# Reading an antibody interface on a sulfur carrier protein

The surface this antibody Fv covers is a largely hydrophobic stretch of β-strands, bordered by loops, part of a helix and several charged side chains. It belongs to the molybdopterin synthase sulfur carrier subunit from Alphaproteobacteria. Every structure and binding outcome here is computed, and none has been checked by experiment.

Target sequence: MITCVYFAWVREGIGCESETIAPPADCTSLADIIHWLKGQSPGHHRVLADPSALRFAINLDHATLESPIREGDELAIFPPITGG

Starting design: VH: EVQLVESGGGVVQPGRSLRLSCAASGFTESDRTMHWVRQAPGKGPEWVAVIGNDGGRTHSADSVKGRFTISRDNSFNTLYLQMNSLGPEDTAVYYCARPRDTGVTILLAMILAFWGQGTLVTVSS VL: QSVLTQPPSVSGAPGQRVTISCTGSSSDWDVFFDLHWYQQLPGRAPKLLIFDDGQRDSGVPDRFSGSKSGTSASLAITGLQTEDEAYYYCQSVGFPRSPGVFGGGTKVTVL

A model of the two together, with the target as the first chain:
């Protein structure tokens, strides 16, 4: 089980602030998780279509698509700062 | 009724260590993240550290990373902060805090609905 | 590191309206989503007042209200009362190095 936390237009597009997911056991990287998540709803597909437009944290640390992800991890998905 | 009571504060010399405790009651949940937040005199609060519900995942502010260690004993609903290599910049009231209930236990739960009354740490030569 | 900027003080007479601004820096990786507000009476711990930009915590009077637009947020207190004299702090998420960033605080003085 992995807990996902969503912010800003990611939250609005997916339709919830957080959710607990049970991805297939062979999803071991963040890239695997994002690919699997895109299939969960039209909102997930739309929001996660271009991962380069997003930022990720696993257990509050910076993460990349190559980062490993494990049972019990907390994944945050949010947009970057767009200026000021 | 949720209650959080900090203890272990005091006056210490620079370079010394101190261990803070937070006794929790009114909830017996291993399903809650817990936080330490400090407030220097005349300043706003500063988040210090968070620990996950199982005690295995922790994260600390850059200002204390490597010096402070957060831990918990869920059997006694107690939260700890081990503070090493203390300097004058660490002088503050230290609060333990618990997030508002949202139905999901997450490290990013920073709507801090429950606070203790704090324990003062003074680092002075 | 992320910064939430608040005016150091505001004041008003009993019955008046005061507003407190909170403005986030957008110069770094830190992002400011979902503003929360805390009231701190002298000698006391902070108390949650407003969460998720404008939702009042249990028991908070409706004369307290929050709003947010972009990286700016505002707490309004209408019908100002003497017991509202306190410090008020805004707070937001501040990735990646802090799950929560607080403003420096605004003292509300009731004249």
């Amino acid at each position: 089980m992995i807990t996902c936390v969503y912010f800003a237009w990611v939250r609005e597009g997916i339709g919830c602030e957080s959710e607990t997911i049970a991805p297939p056991a062979d999803c071991t990287s963040l890239a695997d998780i994002i690919h699997w998540l895109k299939g969960q709803s039209p909102g997930h597909h739309r929001v996660l279509a271009d991962p380069s437009a997003l930022r990720f944290a696993i257990n509050l640390d910076h993460a990349t698509l190559e980062s490993p992800i494990r049972e019990g991890d907390e994944l945050a998905i949010f947009p970057p700062i767009t200026g000021g | 009724e949720v209650q959080l009571v900090e203890s272990g504060g005091g006056v210490v010399q620079p370079g010394r260590s101190l261990r803070l405790s937070c006794a929790a009651s009114g909830f017996t949940e291993s399903d809650r993240t817990m936080h330490w937040v400090r407030q220097a005199p005349g300043k706003g609060p500063e988040w210090v550290a968070v620990i996950g519900n199982d005690g295995g995942r922790t994260h600390s502010a850059d200002s204390v990373k490597g010096r402070f260690t957060i831990s918990r004993d869920n059997s006694f609903n107690t939260l700890y902060l081990q503070m090493n290599s203390l300097g004058p910049e660490d002088t503050a009231v230290y609060y333990c805090a618990r997030p508002r209930d949202t139905g999901v236990t997450i490290l990013l739960a920073m709507i801090l609905a429950f606070w203790g009354q704090g324990t003062l740490v003074t680092v002075s030569s | 590191q992320s910064v939430l900027t608040q005016p150091p003080s505001v004041s008003g007479a009993p019955g008046q309206r005061v507003t407190i601004s909170c403005t986030g820096s957008s110069s770094d990786w830190d992002v400011f989503f979902d503003l929360h507000w805390y009231q701190q009476l002298p000698g006391r711990a902070p108390k949650l007042l407003i969460f998720d930009d404008g939702q009042r915590d249990s028991g908070v009077p409706d004369r307290f209200s929050g709003s947010k637009s972009g990286t700016s947020a505002s707490l309004a207190i209408t019908g100002l009362q003497t017991e509202d004299e306190a410090y008020y702090y805004c707070q937001s998420v501040g990735f990646p190095r802090s799950p929560g960033v607080f403003g420096g605080g605004t003292k509300v003085t009731v004249l």

Binder residues carry H: for the heavy chain or L: for the light chain, and target residues have no prefix. Numbering is sequential along each chain. Each round mutates the incumbent, the best design so far, and is compared with it.

## The light-chain rim and the loop around L60

Round 1. What does L:W29I do in CDR-L1?

Result: Predicted binding is reduced, and the starting design stays. L:W29 lies against H62 and F78, whereas the isoleucine variant cannot be placed reliably on the target. A smaller, branched side chain probably cannot replace the broad indole ring.

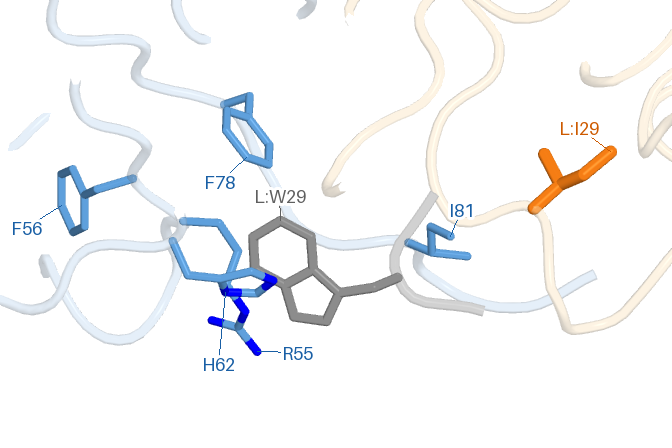
L:W29I laid onto the incumbent's pose near H62 and F78, with the old side chain gray, the new one orange and target residues blue. Each close-up shows one of several predicted models, with close polar atoms joined by dashes; the text follows the consensus of the predictions, so the two can differ.

Round 2. How does H:H59F fare in CDR-H2?

Result: Predicted binding is essentially unchanged, so histidine stays. Phenylalanine keeps the contact with L60 and adds N59. Hydrogen bonds also appear from H:R57 to N59 and from L:D34 to the A8 backbone, but these additions bring no clear benefit.

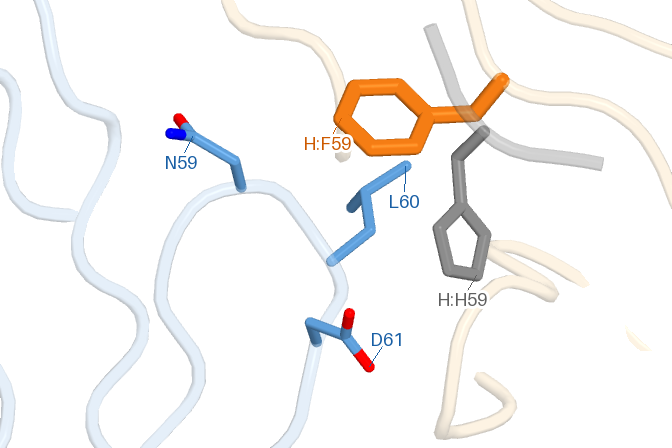
H:H59F beside N59, L60 and D61.

Round 3. What follows from placing a positive charge in CDR-L1 with L:S26R?

Result: The mutation is computed to be neutral and is not kept. Neither serine nor arginine makes lasting contact with the target, so the charge presumably faces solvent.

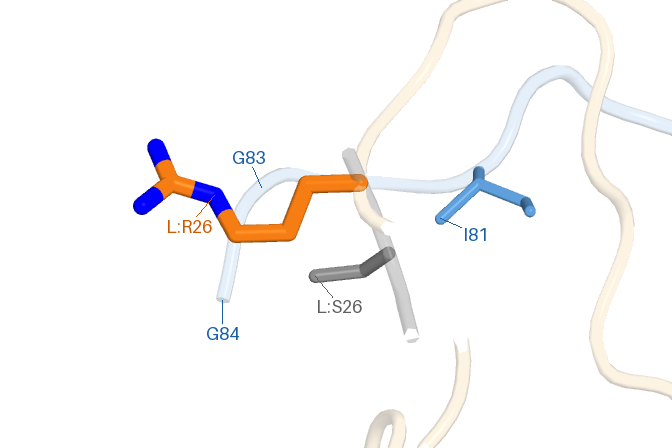
L:S26R with I81, G83 and G84.

Round 4. What happens when H:L107G removes a side chain from CDR-H3?

Result: Predicted binding is sharply reduced, and leucine stays. H:L107 rests against N59, L60 and E74, and its backbone hydrogen-bonds to E74. The glycine variant has no dependable bound arrangement. Besides giving up packing, glycine may loosen the backbone that presents this bond.

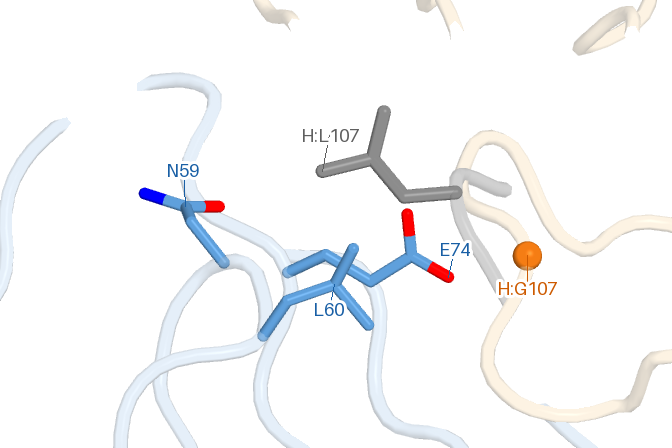
H:L107G with N59, L60 and E74.

Round 5. How does an aromatic ring suit the rim in L:S26W?

Result: Predicted binding stays about level, and serine remains. Tryptophan reaches I81, where serine had no stable partner, while L:F95 loses contact with A76. The gain and loss may offset each other.

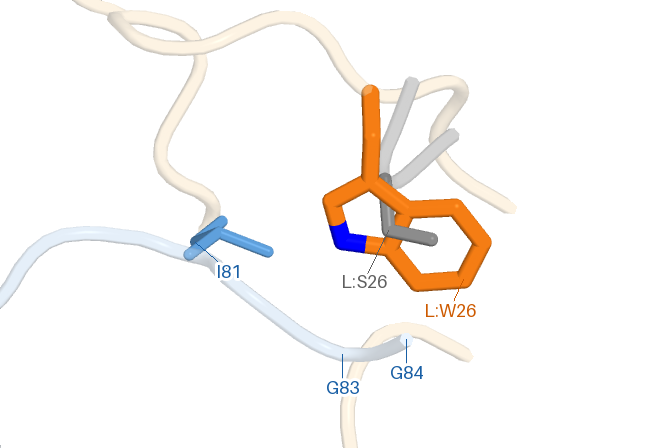
L:S26W near I81, G83 and G84.

## The F7 patch and the charged pair R11 and E17

Round 6. What is the effect of L:F95L in CDR-L3?

Result: The swap is computed to be neutral and is not carried forward. Phenylalanine covers F7, A57, A76 and F78, while leucine retains only F7 and F78. A smaller hydrophobic side chain appears sufficient here.

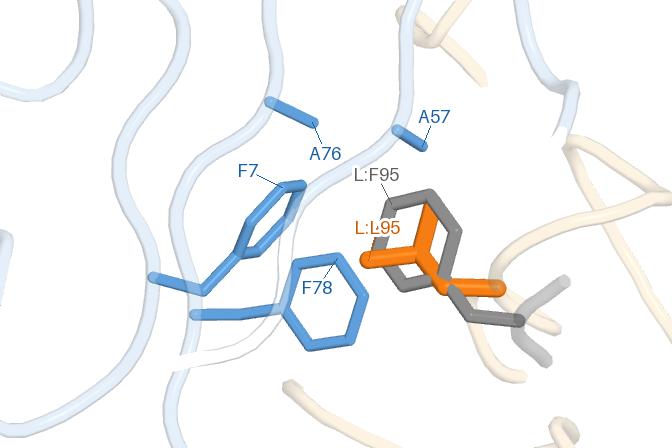
L:F95L among F7, A57, A76 and F78.

Round 7. What does L:D52Y do in CDR-L2?

Result: Predicted binding is improved, and this variant becomes the incumbent. Aspartate held a negative charge close to E17, which is also negative. Tyrosine instead lies against R11 and E17 and hydrogen-bonds to E17.

Nearby, H:R100 gains a salt bridge with E17, H:T102 comes into contact with it, and L:D34 hydrogen-bonds to the A8 backbone. Relieving the repulsion plausibly lets both chains settle around the glutamate.

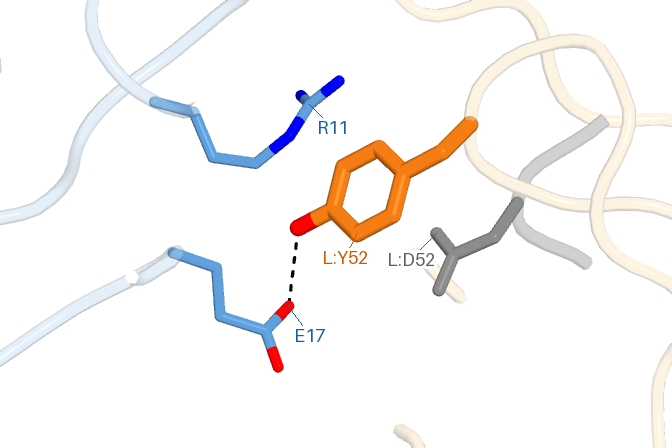
L:D52Y beside R11 and E17.

Round 8. How does the pair L:D34M/L:Y52D fare?

Result: It is computed to be unfavorable, so the incumbent stands. No reliable placement emerges. Methionine cannot reproduce L:D34's salt bridge with R11 or its hydrogen bond to the A8 backbone, and aspartate at L:52 gives up tyrosine's contacts with R11 and E17. Either change could be responsible.

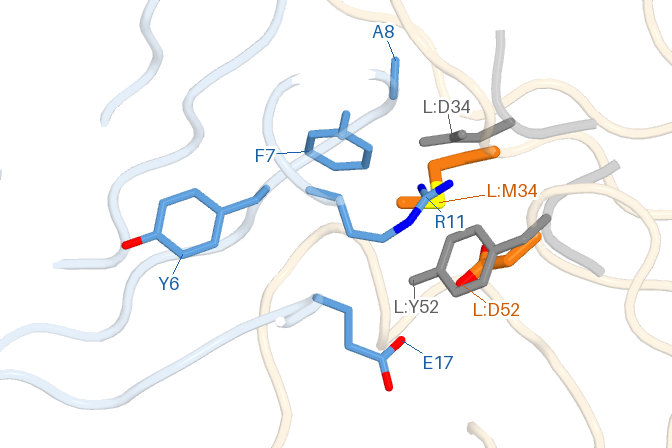
L:D34M/L:Y52D laid onto the incumbent's pose near A8, R11 and E17.

Round 9. What comes of L:Y52R/L:V93T?

Result: Predicted binding is reduced, and neither mutation is kept. Arginine forms a salt bridge with E17 in place of tyrosine's packing and hydrogen bond. However, H:R100 and H:T102 lose E17, and L:D34 loses its bond to A8. In CDR-L3, the more polar threonine only grazes F7, which valine had rested against. The new arginine may compete with H:R100, though its effect cannot be separated from threonine's.

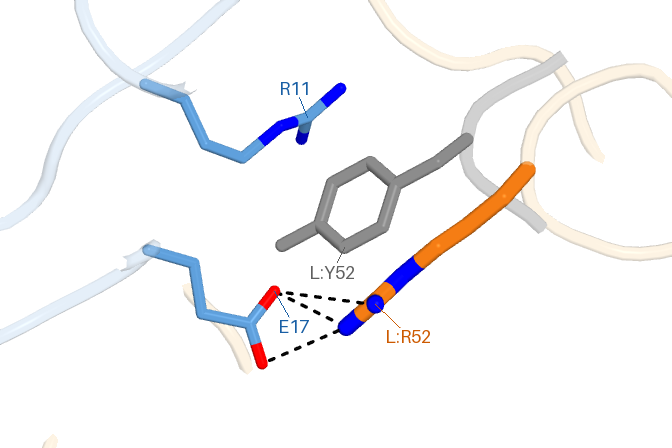
L:Y52R with R11 and E17.

Round 10. What happens with ring side chains on both chains in H:T102H/L:D34F?

Result: The pair is computed to be strongly unfavorable and is dropped. In the incumbent, H:T102 touches E17 and L:D34 engages R11 and A8, but the variant's position is uncertain. Lost charge pairing and crowding by the rings are both plausible causes.

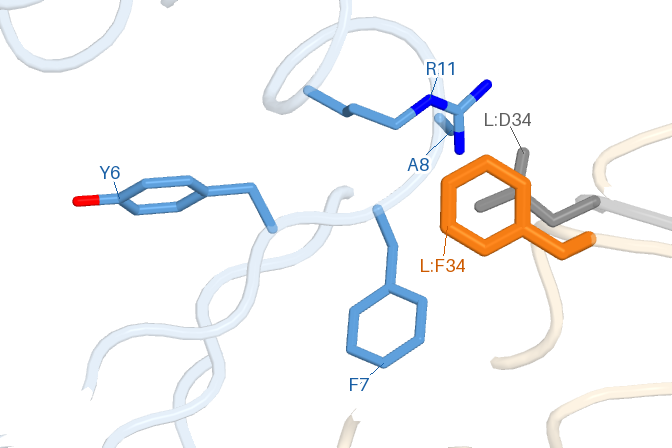
L:D34F laid onto the incumbent's pose near F7, A8 and R11.

Round 11. How does the interface respond to H:L107R/L:D34Y?

Result: Predicted binding is greatly reduced, leaving the incumbent in place. H:L107 had packing and a backbone hydrogen bond with E74. Arginine could in principle pair with that glutamate, but no trustworthy complex emerges to show it. Tyrosine also lacks the charge that L:D34 offers R11, so the cost may come from either site.

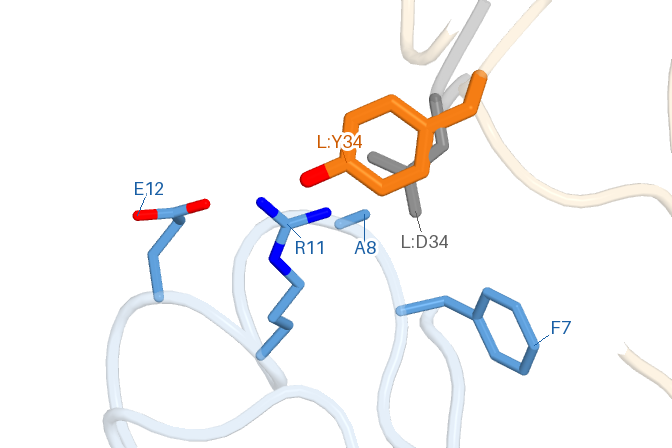
L:D34Y with F7, A8, R11 and E12.

## The C-terminal tail and the light-chain loops

Round 12. What do the leucines of L:S26L/L:P99L do?

Result: Together they are computed to be favorable, and both join L:D52Y in the incumbent. Neither old residue had a persistent target contact in the previous incumbent. Now L:L26 meets I81 and L:L99 meets L60, although H:L107 stops packing against E74.

Added hydrophobic contact at the edges probably helps, but neither leucine is tested alone. Tryptophan at L:26 also reached I81 without a predicted gain, so touching that residue is no guarantee.

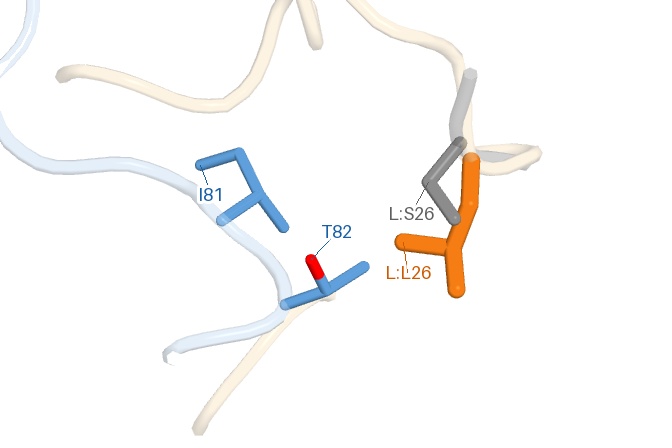
L:S26L beside I81 and T82.

Round 13. What does L:Y52D do on its own in this background?

Result: Predicted binding is sharply reduced, and tyrosine stays. Without the ring against R11 and E17 or its hydrogen bond, the binder has no well-defined placement. This isolates the importance of L:52 and fits renewed repulsion from E17.

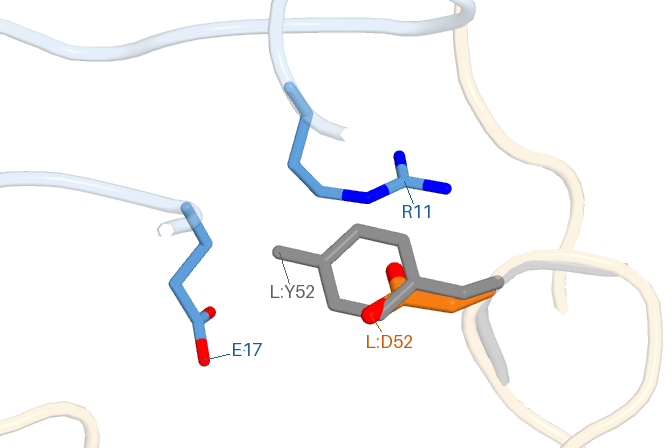
L:Y52D laid onto the incumbent's pose near R11 and E17.

Round 14. How does CDR-L3 respond to L:P96Y/L:L99M?

Result: The pair is computed to be unfavorable and is set aside. L:P96 only brushed L60, whereas tyrosine contacts D61 and H62 and forms a backbone-to-backbone hydrogen bond with L60. Methionine keeps leucine's contact with L60, and L:F95 trades A57 for F7. These contacts do not explain the decline, though losing proline's restraint on the loop might.

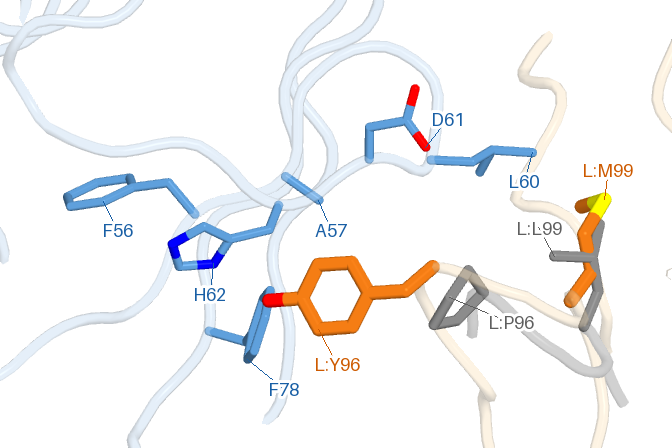
L:P96Y/L:L99M with A57, L60, D61 and H62.

## The strands at V5 and E74

Round 15. What follows from H:I106P in CDR-H3?

Result: Predicted binding is improved, and proline enters the incumbent. It keeps isoleucine's contacts with V5 and E74 but gives up T3, while L:F95 gains H62. Proline may steady the neighboring H:L107 and H:L108 backbones for hydrogen bonding to E74, which would also fit the response to glycine in round 4.

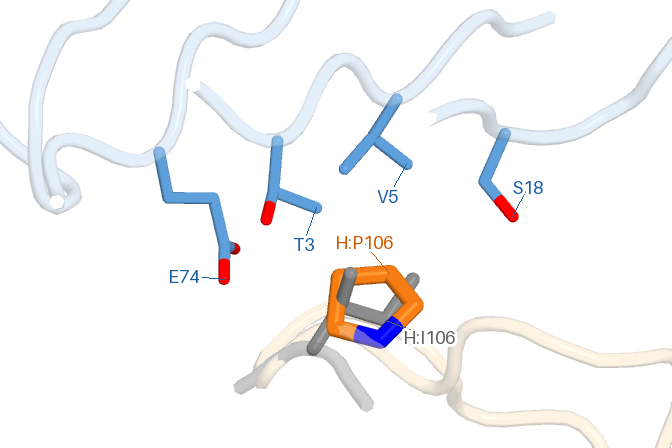
H:I106P with T3, V5, S18 and E74.

## Along CDR-L1 and CDR-L2

Round 16. What does the added methyl group of L:S27T do?

Result: Predicted binding is effectively unchanged, and serine is retained. Neither residue engages the target consistently. Neighboring L:L26, which by now rests on G83, loses that contact at no evident cost.

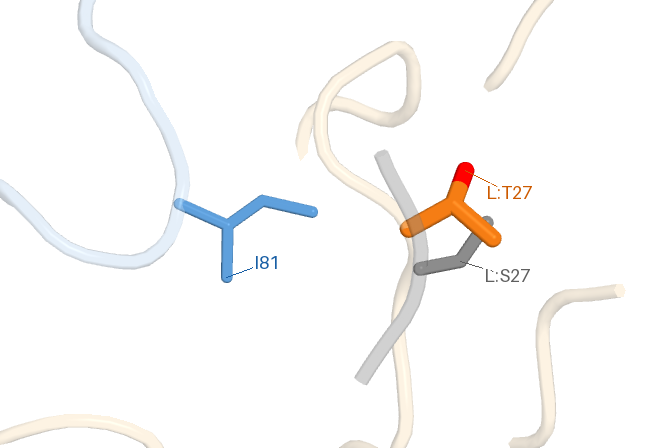
L:S27T near I81.

Round 17. How does L:L26D/L:D34Q fare?

Result: It is computed to be highly unfavorable, and the incumbent holds. The variant cannot be positioned with confidence. Aspartate puts a charge where leucine touched G83, and glutamine replaces the residue that engaged A8 and R11. Glutamine can hydrogen-bond but cannot form a salt bridge, a plausible cost that this pair does not isolate.

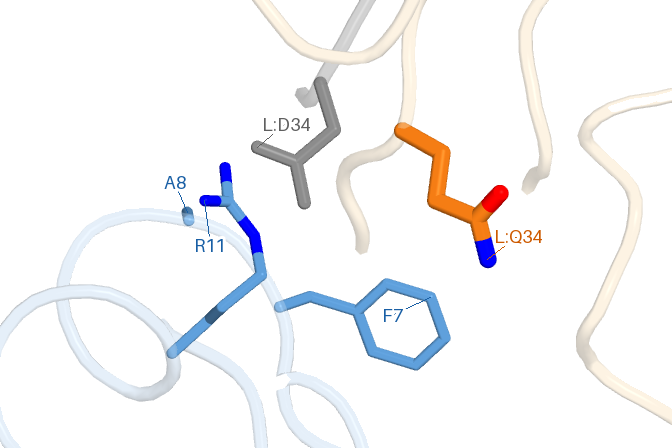
L:D34Q laid onto the incumbent's pose near F7, A8 and R11.

Round 18. What is the effect of L:D28E/L:Y52I?

Result: Predicted binding is reduced, and the pair is not adopted. Glutamate at L:28 just skims H62, where aspartate had no regular contact. Isoleucine at L:52 still meets R11 but loses tyrosine's packing and hydrogen bond with E17. That loss seems the likelier cause, although L:D28E may contribute.

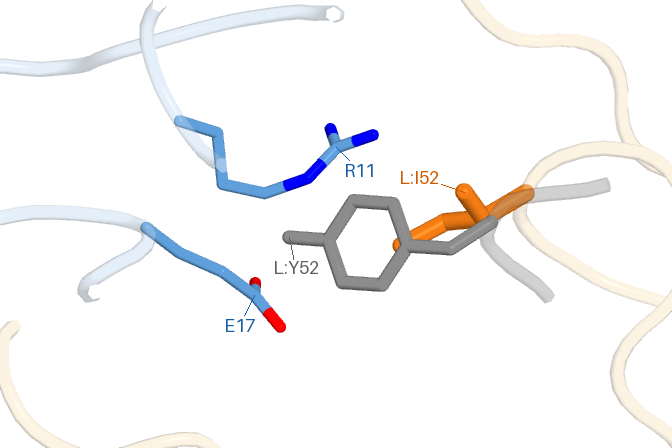
L:Y52I with R11 and E17.

## What this target wants from a binder

The best design carries H:I106P/L:S26L/L:D52Y/L:P99L. Its predicted binding is greatly improved over the start, though confidence in the modelled interface is moderate.

Final design: VH: EVQLVESGGGVVQPGRSLRLSCAASGFTESDRTMHWVRQAPGKGPEWVAVIGNDGGRTHSADSVKGRFTISRDNSFNTLYLQMNSLGPEDTAVYYCARPRDTGVTPLLAMILAFWGQGTLVTVSS VL: QSVLTQPPSVSGAPGQRVTISCTGSLSDWDVFFDLHWYQQLPGRAPKLLIFYDGQRDSGVPDRFSGSKSGTSASLAITGLQTEDEAYYYCQSVGFPRSLGVFGGGTKVTVL

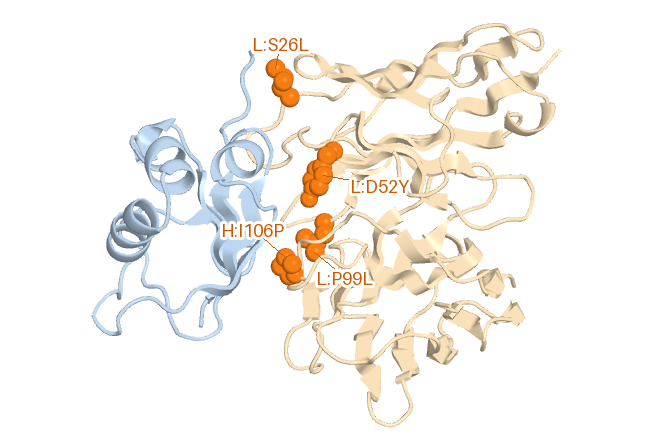
The whole final complex, with the target pale blue, the binder pale orange and side chains that differ from the start as orange spheres.

The predictions favor hydrophobic cover over F7, F78 and L60, supplied by L:V31, L:F33, L:V93, L:F95 and H:L108. Leucine is tolerated at L:95, while L:29 prefers tryptophan to isoleucine. At the edges, leucines at L:26 and L:99 are favored as a pair.

Beside V5 and E74, they favor proline at H:106 and a retained leucine at H:107, with the H:107 and H:108 backbones hydrogen-bonded to E74. At the charged patch, they favor tyrosine at L:52 against R11 and E17, with H:R100 paired to E17 and L:D34 paired to R11. Every variant replacing L:D34 has reduced predicted binding, although each also carries another mutation.

The predictions argue against a negative charge beside E17, glycine at H:107, and choosing mutations merely because they add contacts.